Recognition of a Kushneria glutaredoxin by a 70-residue minibinder

The target, a glutaredoxin from Kushneria, has the sequence: MQDNMDQVVRTPQEQADVDQQCRNLALYEYESCPFCRRVLHEIERLSLNIELRNTREDPTAREELREGGGRTTVPCLRITQETGGAHWMYESADIAAWLRQQFG

The binder starts as: DREEELARRFRRMLERADVYEPEDEAEVRRLLEANPGREEAVQALVDFLQEKMPDVSPRDAREFVEEQFQ

Predicted starting complex, target first:
């Protein structure tokens, strides 16, 4: 595997804990969007396993985004809460900063 | 030429986003020529970018455009 100079590496147990936390997250995106790529690169650097919902290829994902978050702009991070509701975080810079704070 | 460089940066972004069309580089130059003030040019390019990529937020679009002037 090719090293990334700033990539986060964890022990297997630490990574398992992070993976469990990330089960509550989904990123609404499409790969050719440069702002989505910015967030996807941060996800890779932080070694996170987050569900991807492609809004360009999957109309169900686009509809979920519109109905749940209120806008169809990408990227958007859905954060599912223990109570069953979700927080919908828009704006690539905000998402990247939140991920760094939570998992960096 | 600053206008040529800015138009090339815009083209590269549109190509990476898979939305580039052959007339787009010239349209960016036209918008720069038609809008000689910095703020007017920024807004015109933000509007153009959002027409090409309607799923991009105004905040992300403006950030990208302003970076091209630096």
């Amino acid at each position: 595997m090719q090293d990334n100079m700033d990539q986060v590496v964890r022990t297997p147990q630490e990574q398992a804990d992070v993976d469990q936390q990330c089960r509550n997250l989904a990123l609404y995106e499409y790969e050719s969007c440069p702002f989505c790529r910015r967030v996807l690169h941060e996800i890779e650097r932080l070694s996170l396993n987050i569900e991807l919902r492609n809004t360009r290829e999957d109309p169900t994902a686009r509809e979920e985004l519109r109905e749940g978050g209120g806008r169809t702009t990408v990227p958007c991070l859905r954060i599912t809460q223990e109570t069953g509701g979700a927080h919908w975080m828009y704006e690539s810079a905000d998402i990247a900063a939140w991920l760094r704070q939570q998992f960096g | 030429d600053r206008e040529e460089e800015l138009a090339r940066r815009f083209r590269r972004m549109l190509e990476r986003a898979d939305v580039y069309e052959p007339e787009d580089e010239a349209e960016v130059r036209r918008l720069l020529e038609a809008n000689p003030g910095r703020e007017e040019a920024v807004q015109a390019l933000v509007d153009f970018l959002q027409e090409k990529m309607p799923d991009v937020s105004p905040r992300d679009a403006r950030e990208f455009v302003e970076e091209q002037f630096q």

The site centers on target Cys33, Pro34 and Phe35. Around them lie Arg37, Arg38, Arg56 and Arg62, the loop residues Tyr30, Ser32 and Thr72 to Pro75, and the stretch from Glu91 to Asp94. The binder meets this surface with helix 1, helix 4 and the loop leading into helix 4. All structures and effects on binding described here come from computation, not experiment. Each round mutates the parent sequence, the best binder up to that point.

Round 1 introduces Arg16Gln and Ser57Asp, and predicted binding is greatly reduced. In helix 1, Gln16 leaves the like-charged target Arg37 and rests on Pro34. In the loop, Asp57 gains a salt bridge to target Arg71 and a backbone hydrogen bond to Val74, but loses the serine's hydrogen bond to Glu91. Placing another carboxylate beside that glutamate may outweigh the gains.

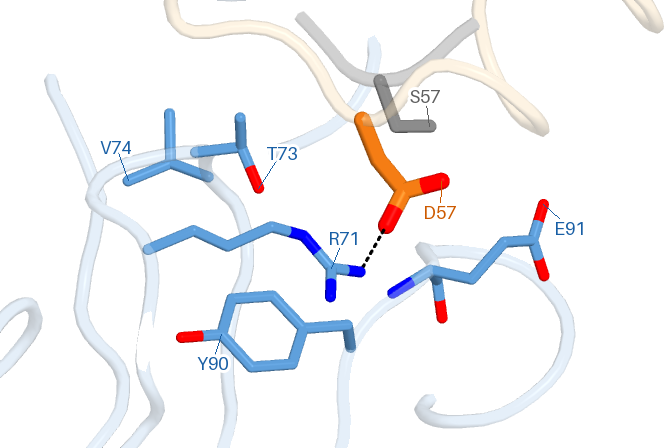
Ser57Asp near target Arg71, Val74 and Glu91, with the old side chain gray, the new one orange and target residues blue. Throughout, dashed lines are the polar contacts of just the one model drawn; some don't hold up in repeat predictions, and the text doesn't count them.

With Ala17Val and Arg59Glu in round 2, computed binding goes down sharply. No reliable complex is modelled, so only the old contacts offer clues. Ala17, in helix 1, grazes target Ser32, Pro34 and Arg56. Arg59, in helix 4, lies against target Glu91 and forms a salt bridge with Asp94, and a glutamate there would probably be repelled.

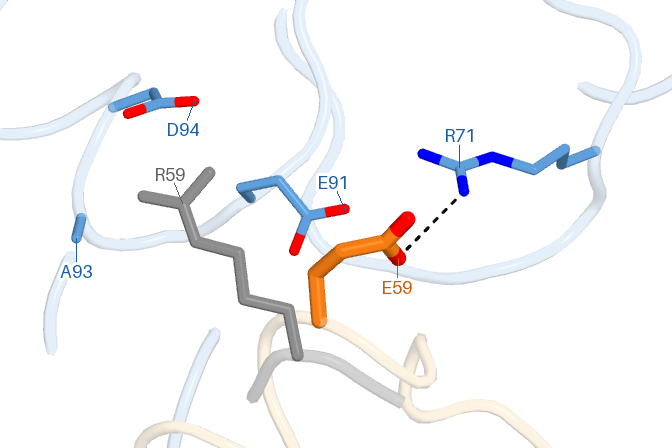
Arg59Glu near target Glu91, Ala93 and Asp94.

Round 3 pairs Met13Glu with Arg59Trp, and predicted binding is much reduced. The binder's placement becomes uncertain. Met13, in helix 1, covers target Pro34 and Phe35, a nonpolar patch ill suited to a charge, while tryptophan cannot replace the salt bridge to target Asp94. Either could be responsible.

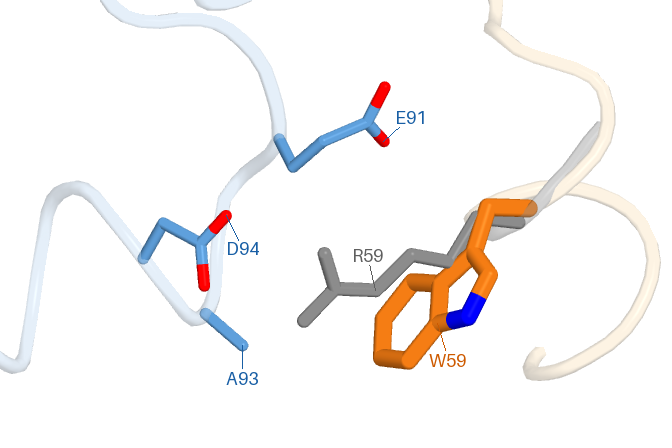
Arg59Trp near target Glu91, Ala93 and Asp94.

Arg16Phe, Asp55Gly, Ser57Ala and Asp60Ser make up round 4, and computed binding goes far down. No dependable model results. In the parent, the binder's loop residue Asp55 lies on target Tyr30 and pairs its backbone with Val74, while Ser57 and helix 4's Asp60 hydrogen-bond to target Glu91 and Ser92, respectively. Glycine may loosen the loop and alanine lacks the hydroxyl, but the effects cannot be separated.

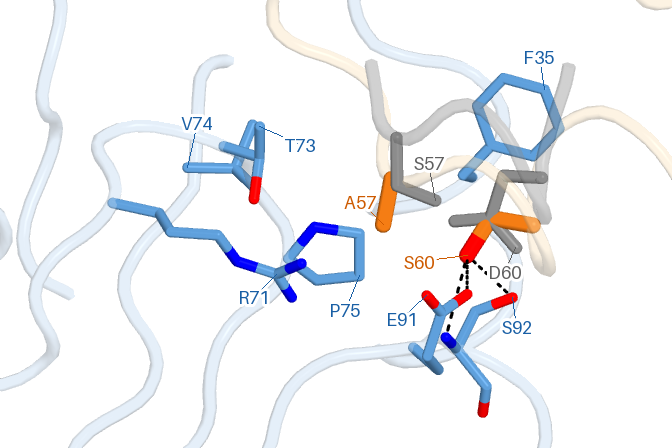
Asp60Ser and Ser57Ala near target Phe35, Glu91 and Ser92.

Round 5 tries Ala17Asn and Asp60Ile, which greatly reduce predicted binding. The docking is unresolved. Isoleucine might suit target Phe35, which Asp60 touches, but it cannot hydrogen-bond to target Ser92. Asparagine, meanwhile, adds polar bulk close to target Pro34.

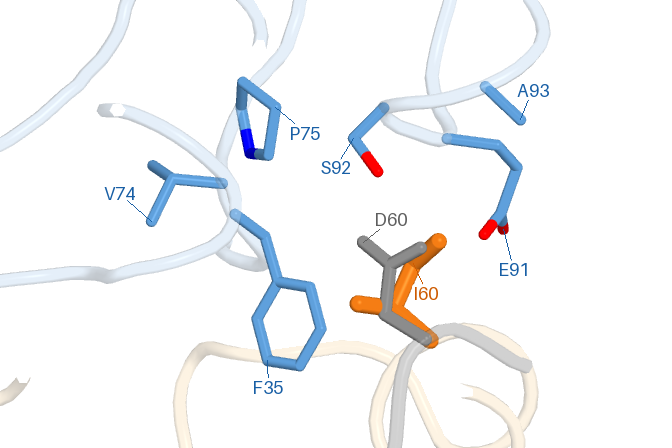
Asp60Ile, overlaid on the parent's pose, near target Phe35, Glu91 and Ser92.

After Val19Arg and Glu63Tyr in round 6, computed binding goes down. Arg19, in the loop after helix 1, brings positive charge close to target Arg56, which valine only brushed. In helix 4, Tyr63 lies against target Arg38 but gives up the glutamate's salt bridge. Both changes seem a poorer match for the target's arginines.

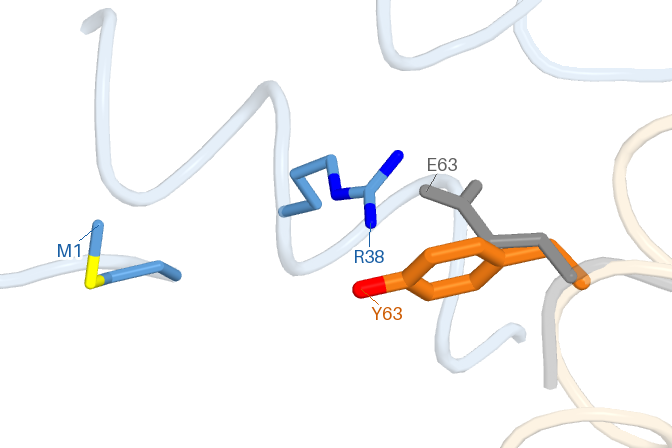
Glu63Tyr near target Arg38 and Met1.

Round 7 combines Ser57Asn and Asp60Val, and predicted binding is strongly reduced. The model settles on no clear arrangement. Both mutations disturb the hydrogen bonds to target Glu91 and Ser92: valine has no polar side-chain atoms, and asparagine may be too long to stand in for serine.

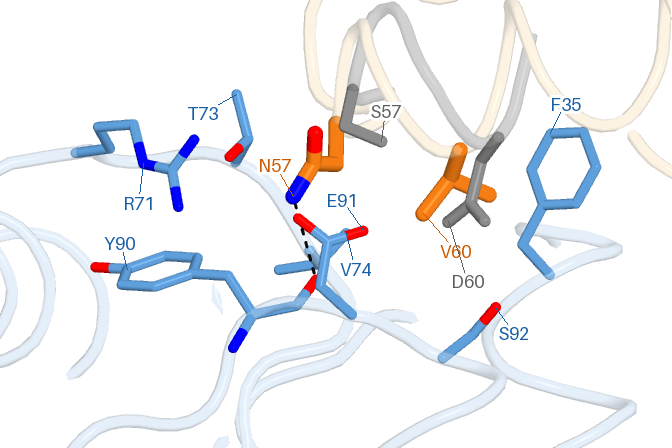
Asp60Val and Ser57Asn near target Phe35, Glu91 and Ser92.

Round 8 brings Arg9Ala, Met13Leu, Arg16Phe and Val56Ile, and predicted binding is improved. Phe16 spreads over target Ser32, Pro34 and Arg37, removing a close approach of like charges. Leu13 keeps target Pro34 but leaves Phe35, which the loop's Ile56 touches as valine did. Binder Met53 now reaches target Pro34, and position 9 in helix 1 has no lasting contact either way. Better nonpolar packing is a plausible cause, though no single mutation can be credited. All four enter the parent sequence.

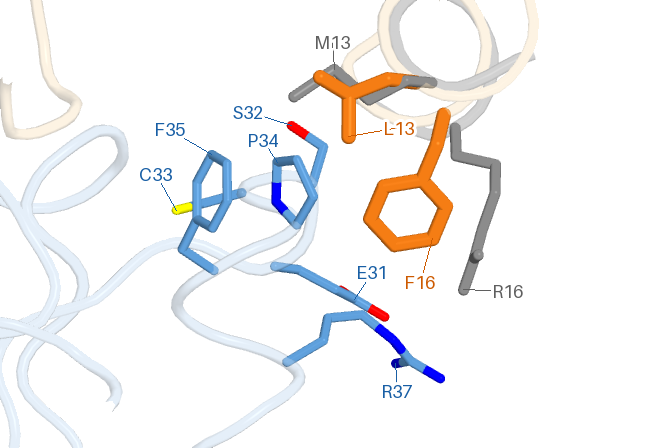
Arg16Phe and Met13Leu near target Ser32, Pro34, Phe35 and Arg37.

In round 9, Asp55Pro and Ala61Pro send computed binding steeply down. No trustworthy complex emerges. The parent's Asp55 has a salt bridge to target Arg56 and a backbone hydrogen bond to Val74. Proline removes the charge and constrains that backbone, while at position 61, on the fringe of target Phe35, it probably distorts helix 4.

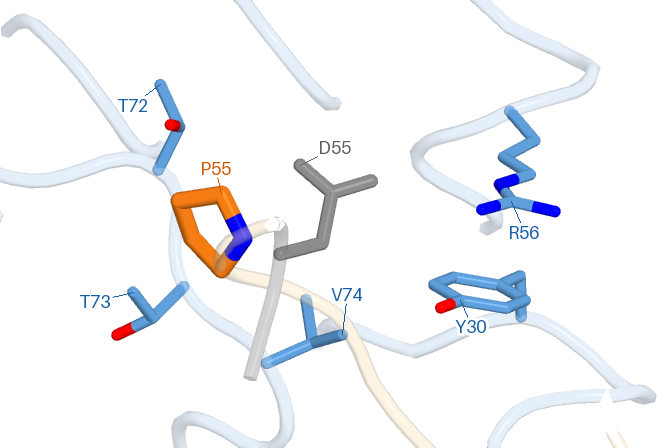
Asp55Pro, overlaid on the parent's pose, near target Tyr30, Arg56 and Val74.

Round 10 makes the loop mutations Asp18Glu and Pro54Thr, and computed binding goes up. The longer Glu18 reaches target Ser32, where aspartate had no stable partner. Pro54 only skimmed target Thr73, whereas Thr54 makes a hydrogen bond involving backbone with target Tyr30. Binder Asp55 also lets go of target Arg56 and now hydrogen-bonds to and rests on Thr72. Removing the proline may let the loop seat better. Both mutations are kept.

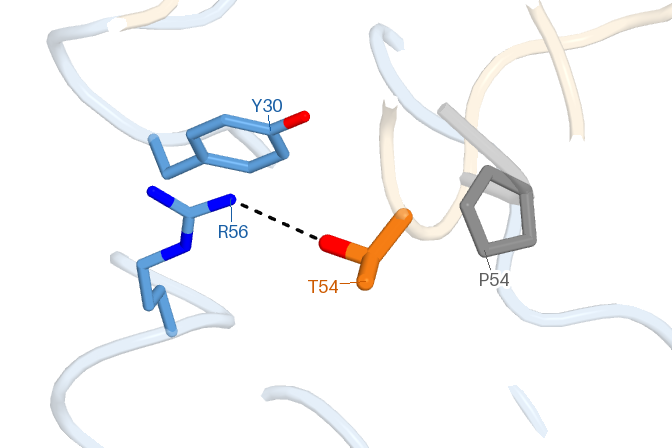
Pro54Thr near target Tyr30 and Arg56.

Round 11 applies Phe16Arg, Glu18Asp, Thr54Pro and Asp60Glu, and predicted binding is heavily reduced. The three reversions forfeit contacts with target Tyr30, Ser32, Pro34 and Thr72. Glu60 keeps the hydrogen bond to target Ser92 and adds one to its backbone, but also presses against the like-charged Glu91. Its extra contacts apparently do not offset the losses.

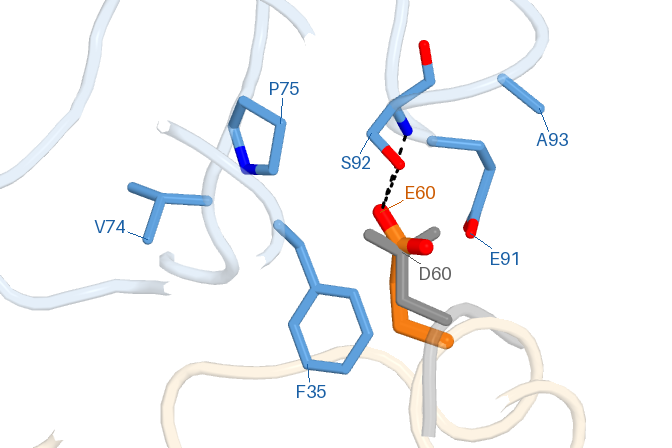
Asp60Glu near target Phe35, Glu91 and Ser92.

Phe16Arg, Glu18Asp, Asp55Ser and Arg59Met follow in round 12, with a large reduction in predicted binding. The binder cannot be placed with confidence. Besides reverting positions 16 and 18, this variant removes the charges behind two salt bridges, from binder Asp55 to target Arg62 and from binder Arg59 to target Asp94, which may account for much of the effect.

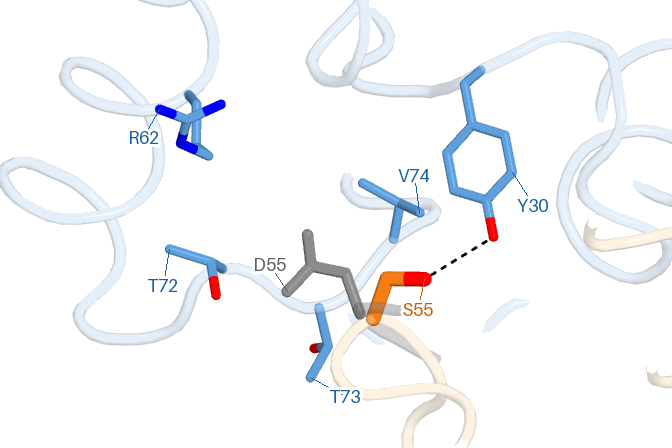
Asp55Ser near target Arg62, Thr72 and Val74.

Round 13 tests Asp55Glu and Ile56Leu, and computed binding goes down markedly. Glu55 forms salt bridges with target Arg56 and Arg62 and retains the backbone bond to Val74, but moves from Thr72 to Tyr30. Leu56 still touches target Phe35. However, binder Thr54 loses its bond to target Tyr30, and helix 4's Phe64 comes off target Phe35. These conservative changes seem to upset a closely fitted loop.

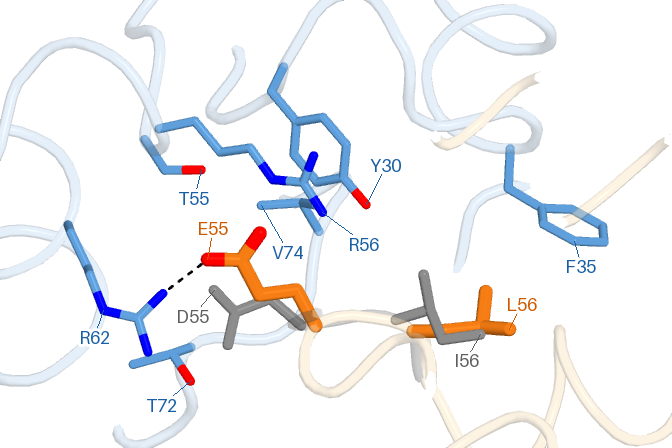
Asp55Glu and Ile56Leu near target Tyr30, Phe35, Arg56 and Arg62.

With Leu13Arg, Phe16Ser, Ala17His and Phe64Leu, round 14 sees predicted binding greatly reduced. No credible pose is found. The first three put charged or polar groups against target Pro34, and the fourth takes an aromatic partner from target Phe35, so the nonpolar center of the interface is probably disrupted.

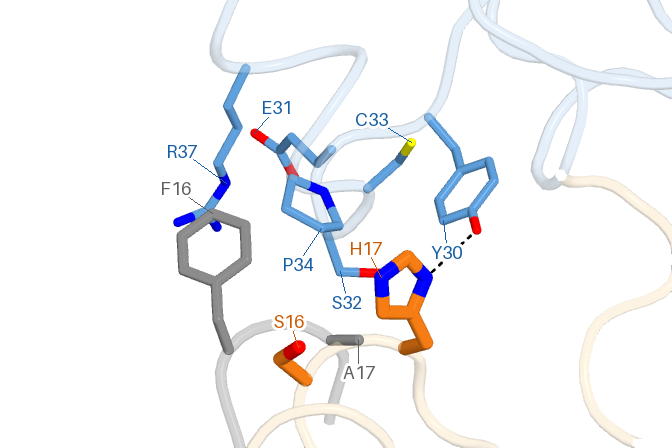
Phe16Ser and Ala17His near target Ser32, Pro34 and Arg37.

Arg12Leu and Phe16Arg, in round 15, leave predicted binding essentially unchanged. Position 12, in helix 1, has no persistent target contact before or after. Arg16 gives up target Ser32 and Pro34, but lies along Arg37 and makes a hydrogen bond involving backbone with it, despite their like charges. This suggests that Phe16 is not essential and that other mutations drove the losses in rounds 11 and 12. The parent sequence is retained.

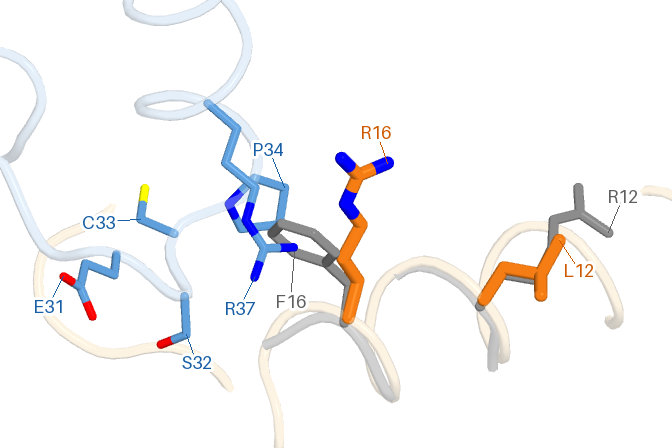
Phe16Arg and Arg12Leu near target Ser32, Pro34 and Arg37.

Round 16 introduces Met53Leu and Ala61Ser, and predicted binding is improved. The loop's Leu53 withdraws from target Pro34 and only grazes Phe35, as position 61 does before and after. Binder Phe16 gains contact with target Cys33, perhaps through a small settling of helix 1, but the mutated residues' own contacts do not explain the gain. Both join the parent sequence.

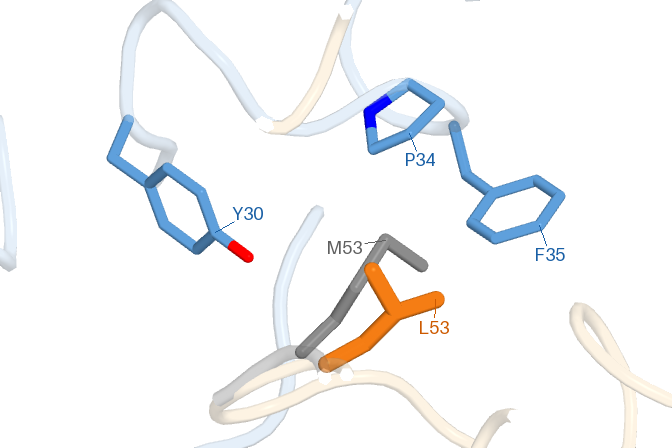
Met53Leu near target Tyr30, Pro34 and Phe35.

Under Leu13Ile, Ala17Ser, Asp55Leu and Phe64His in round 17, computed binding goes down a long way. The modelled complex is unreliable. Leucine cannot reproduce Asp55's polar bonds to target Arg62 and Thr72, and the other mutations alter the shape or polarity of side chains resting on target Pro34 and Phe35.

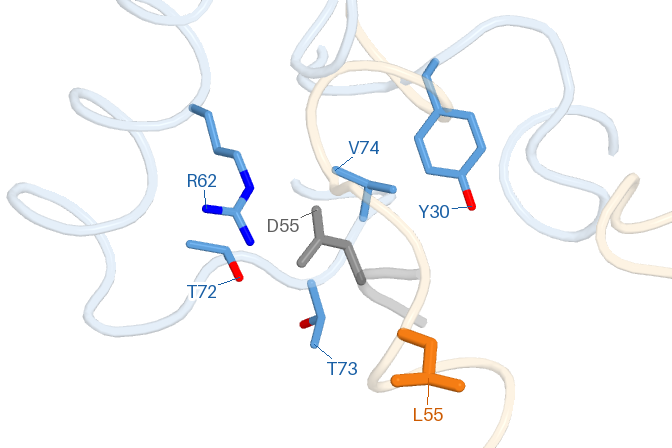
Asp55Leu, overlaid on the parent's pose, near target Arg62, Thr72 and Val74.

Round 18 pairs Ala17Leu with Glu18Asn, and predicted binding is sharply reduced. Leu17 extends beyond target Pro34 to Tyr30, Cys33 and Arg56, and binder Leu13 and Asp55 gain contacts with target Phe35 and Tyr30, respectively. Yet binder Phe16 loses target Ser32, Cys33 and Pro34, and Asn18 also leaves Ser32. The larger leucine seems to displace its neighbor and shift the fit.

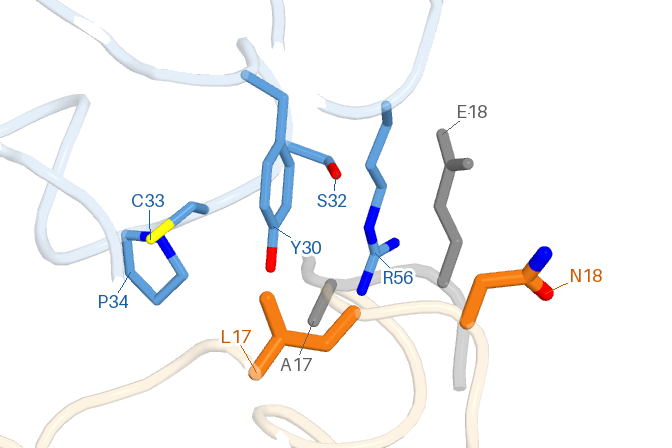
Ala17Leu and Glu18Asn near target Tyr30, Ser32, Cys33 and Pro34.

Asp55Tyr and Glu63Phe come in round 19, and computed binding goes down substantially. Tyr55 keeps only the backbone bond to target Val74, abandoning Arg62 and Thr72, and binder Thr54 loses its bond to target Tyr30. Phe63 lies on target Arg38 without a salt bridge. As in round 6, aromatic packing appears a poor exchange for charge pairing.

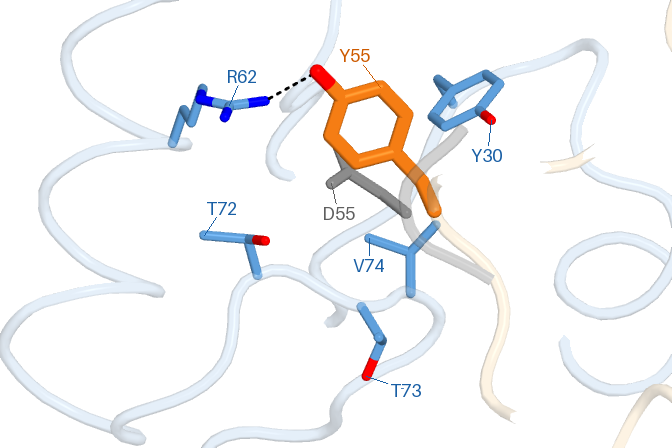
Asp55Tyr near target Tyr30, Arg62, Thr72 and Val74.

The best design carries the mutations of rounds 8, 10 and 16. Its interface is confidently modelled, and its predicted binding is greatly improved over the start. Its sequence is: DREEELARAFRRLLEFAEVYEPEDEAEVRRLLEANPGREEAVQALVDFLQEKLTDISPRDSREFVEEQFQ

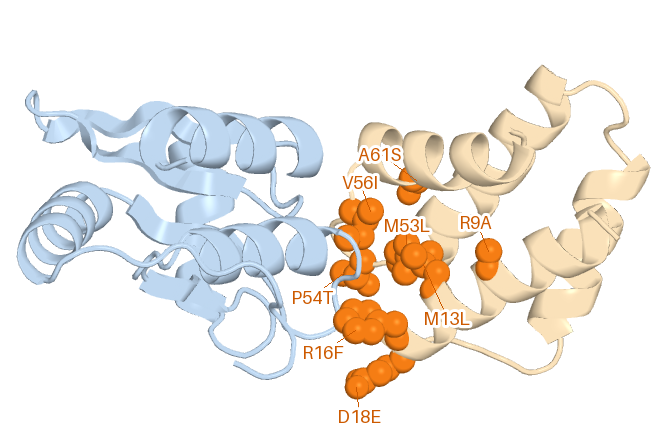
The final complex, with the target pale blue, the binder pale orange and side chains that differ from the start as orange spheres.

For this target, the predictions favor a nonpolar center ringed by well-placed polar groups, although every variant combined mutations and individual preferences remain inferences. Binder Leu13, Phe16 and a small Ala17 cover target Pro34, with arginine apparently tolerated at 16, while binder Ile56 and Phe64 cover target Phe35. Binder Glu18 reaches target Ser32, and Thr54 bonds to target Tyr30. The short acid Asp55 engages target Arg62 and Thr72 and pairs its backbone with Val74. Binder Ser57 and Asp60 hydrogen-bond to target Glu91 and Ser92, respectively, while binder Arg59 pairs with target Asp94 and binder Glu63 with target Arg38.

The predictions disfavor charge at binder position 13, bulk at 17 and proline at 54, 55 or 61. Every variant that replaced Asp55, Ser57, Arg59, Asp60 or Glu63 lost predicted binding, even when the new side chain was similar or added contacts of its own.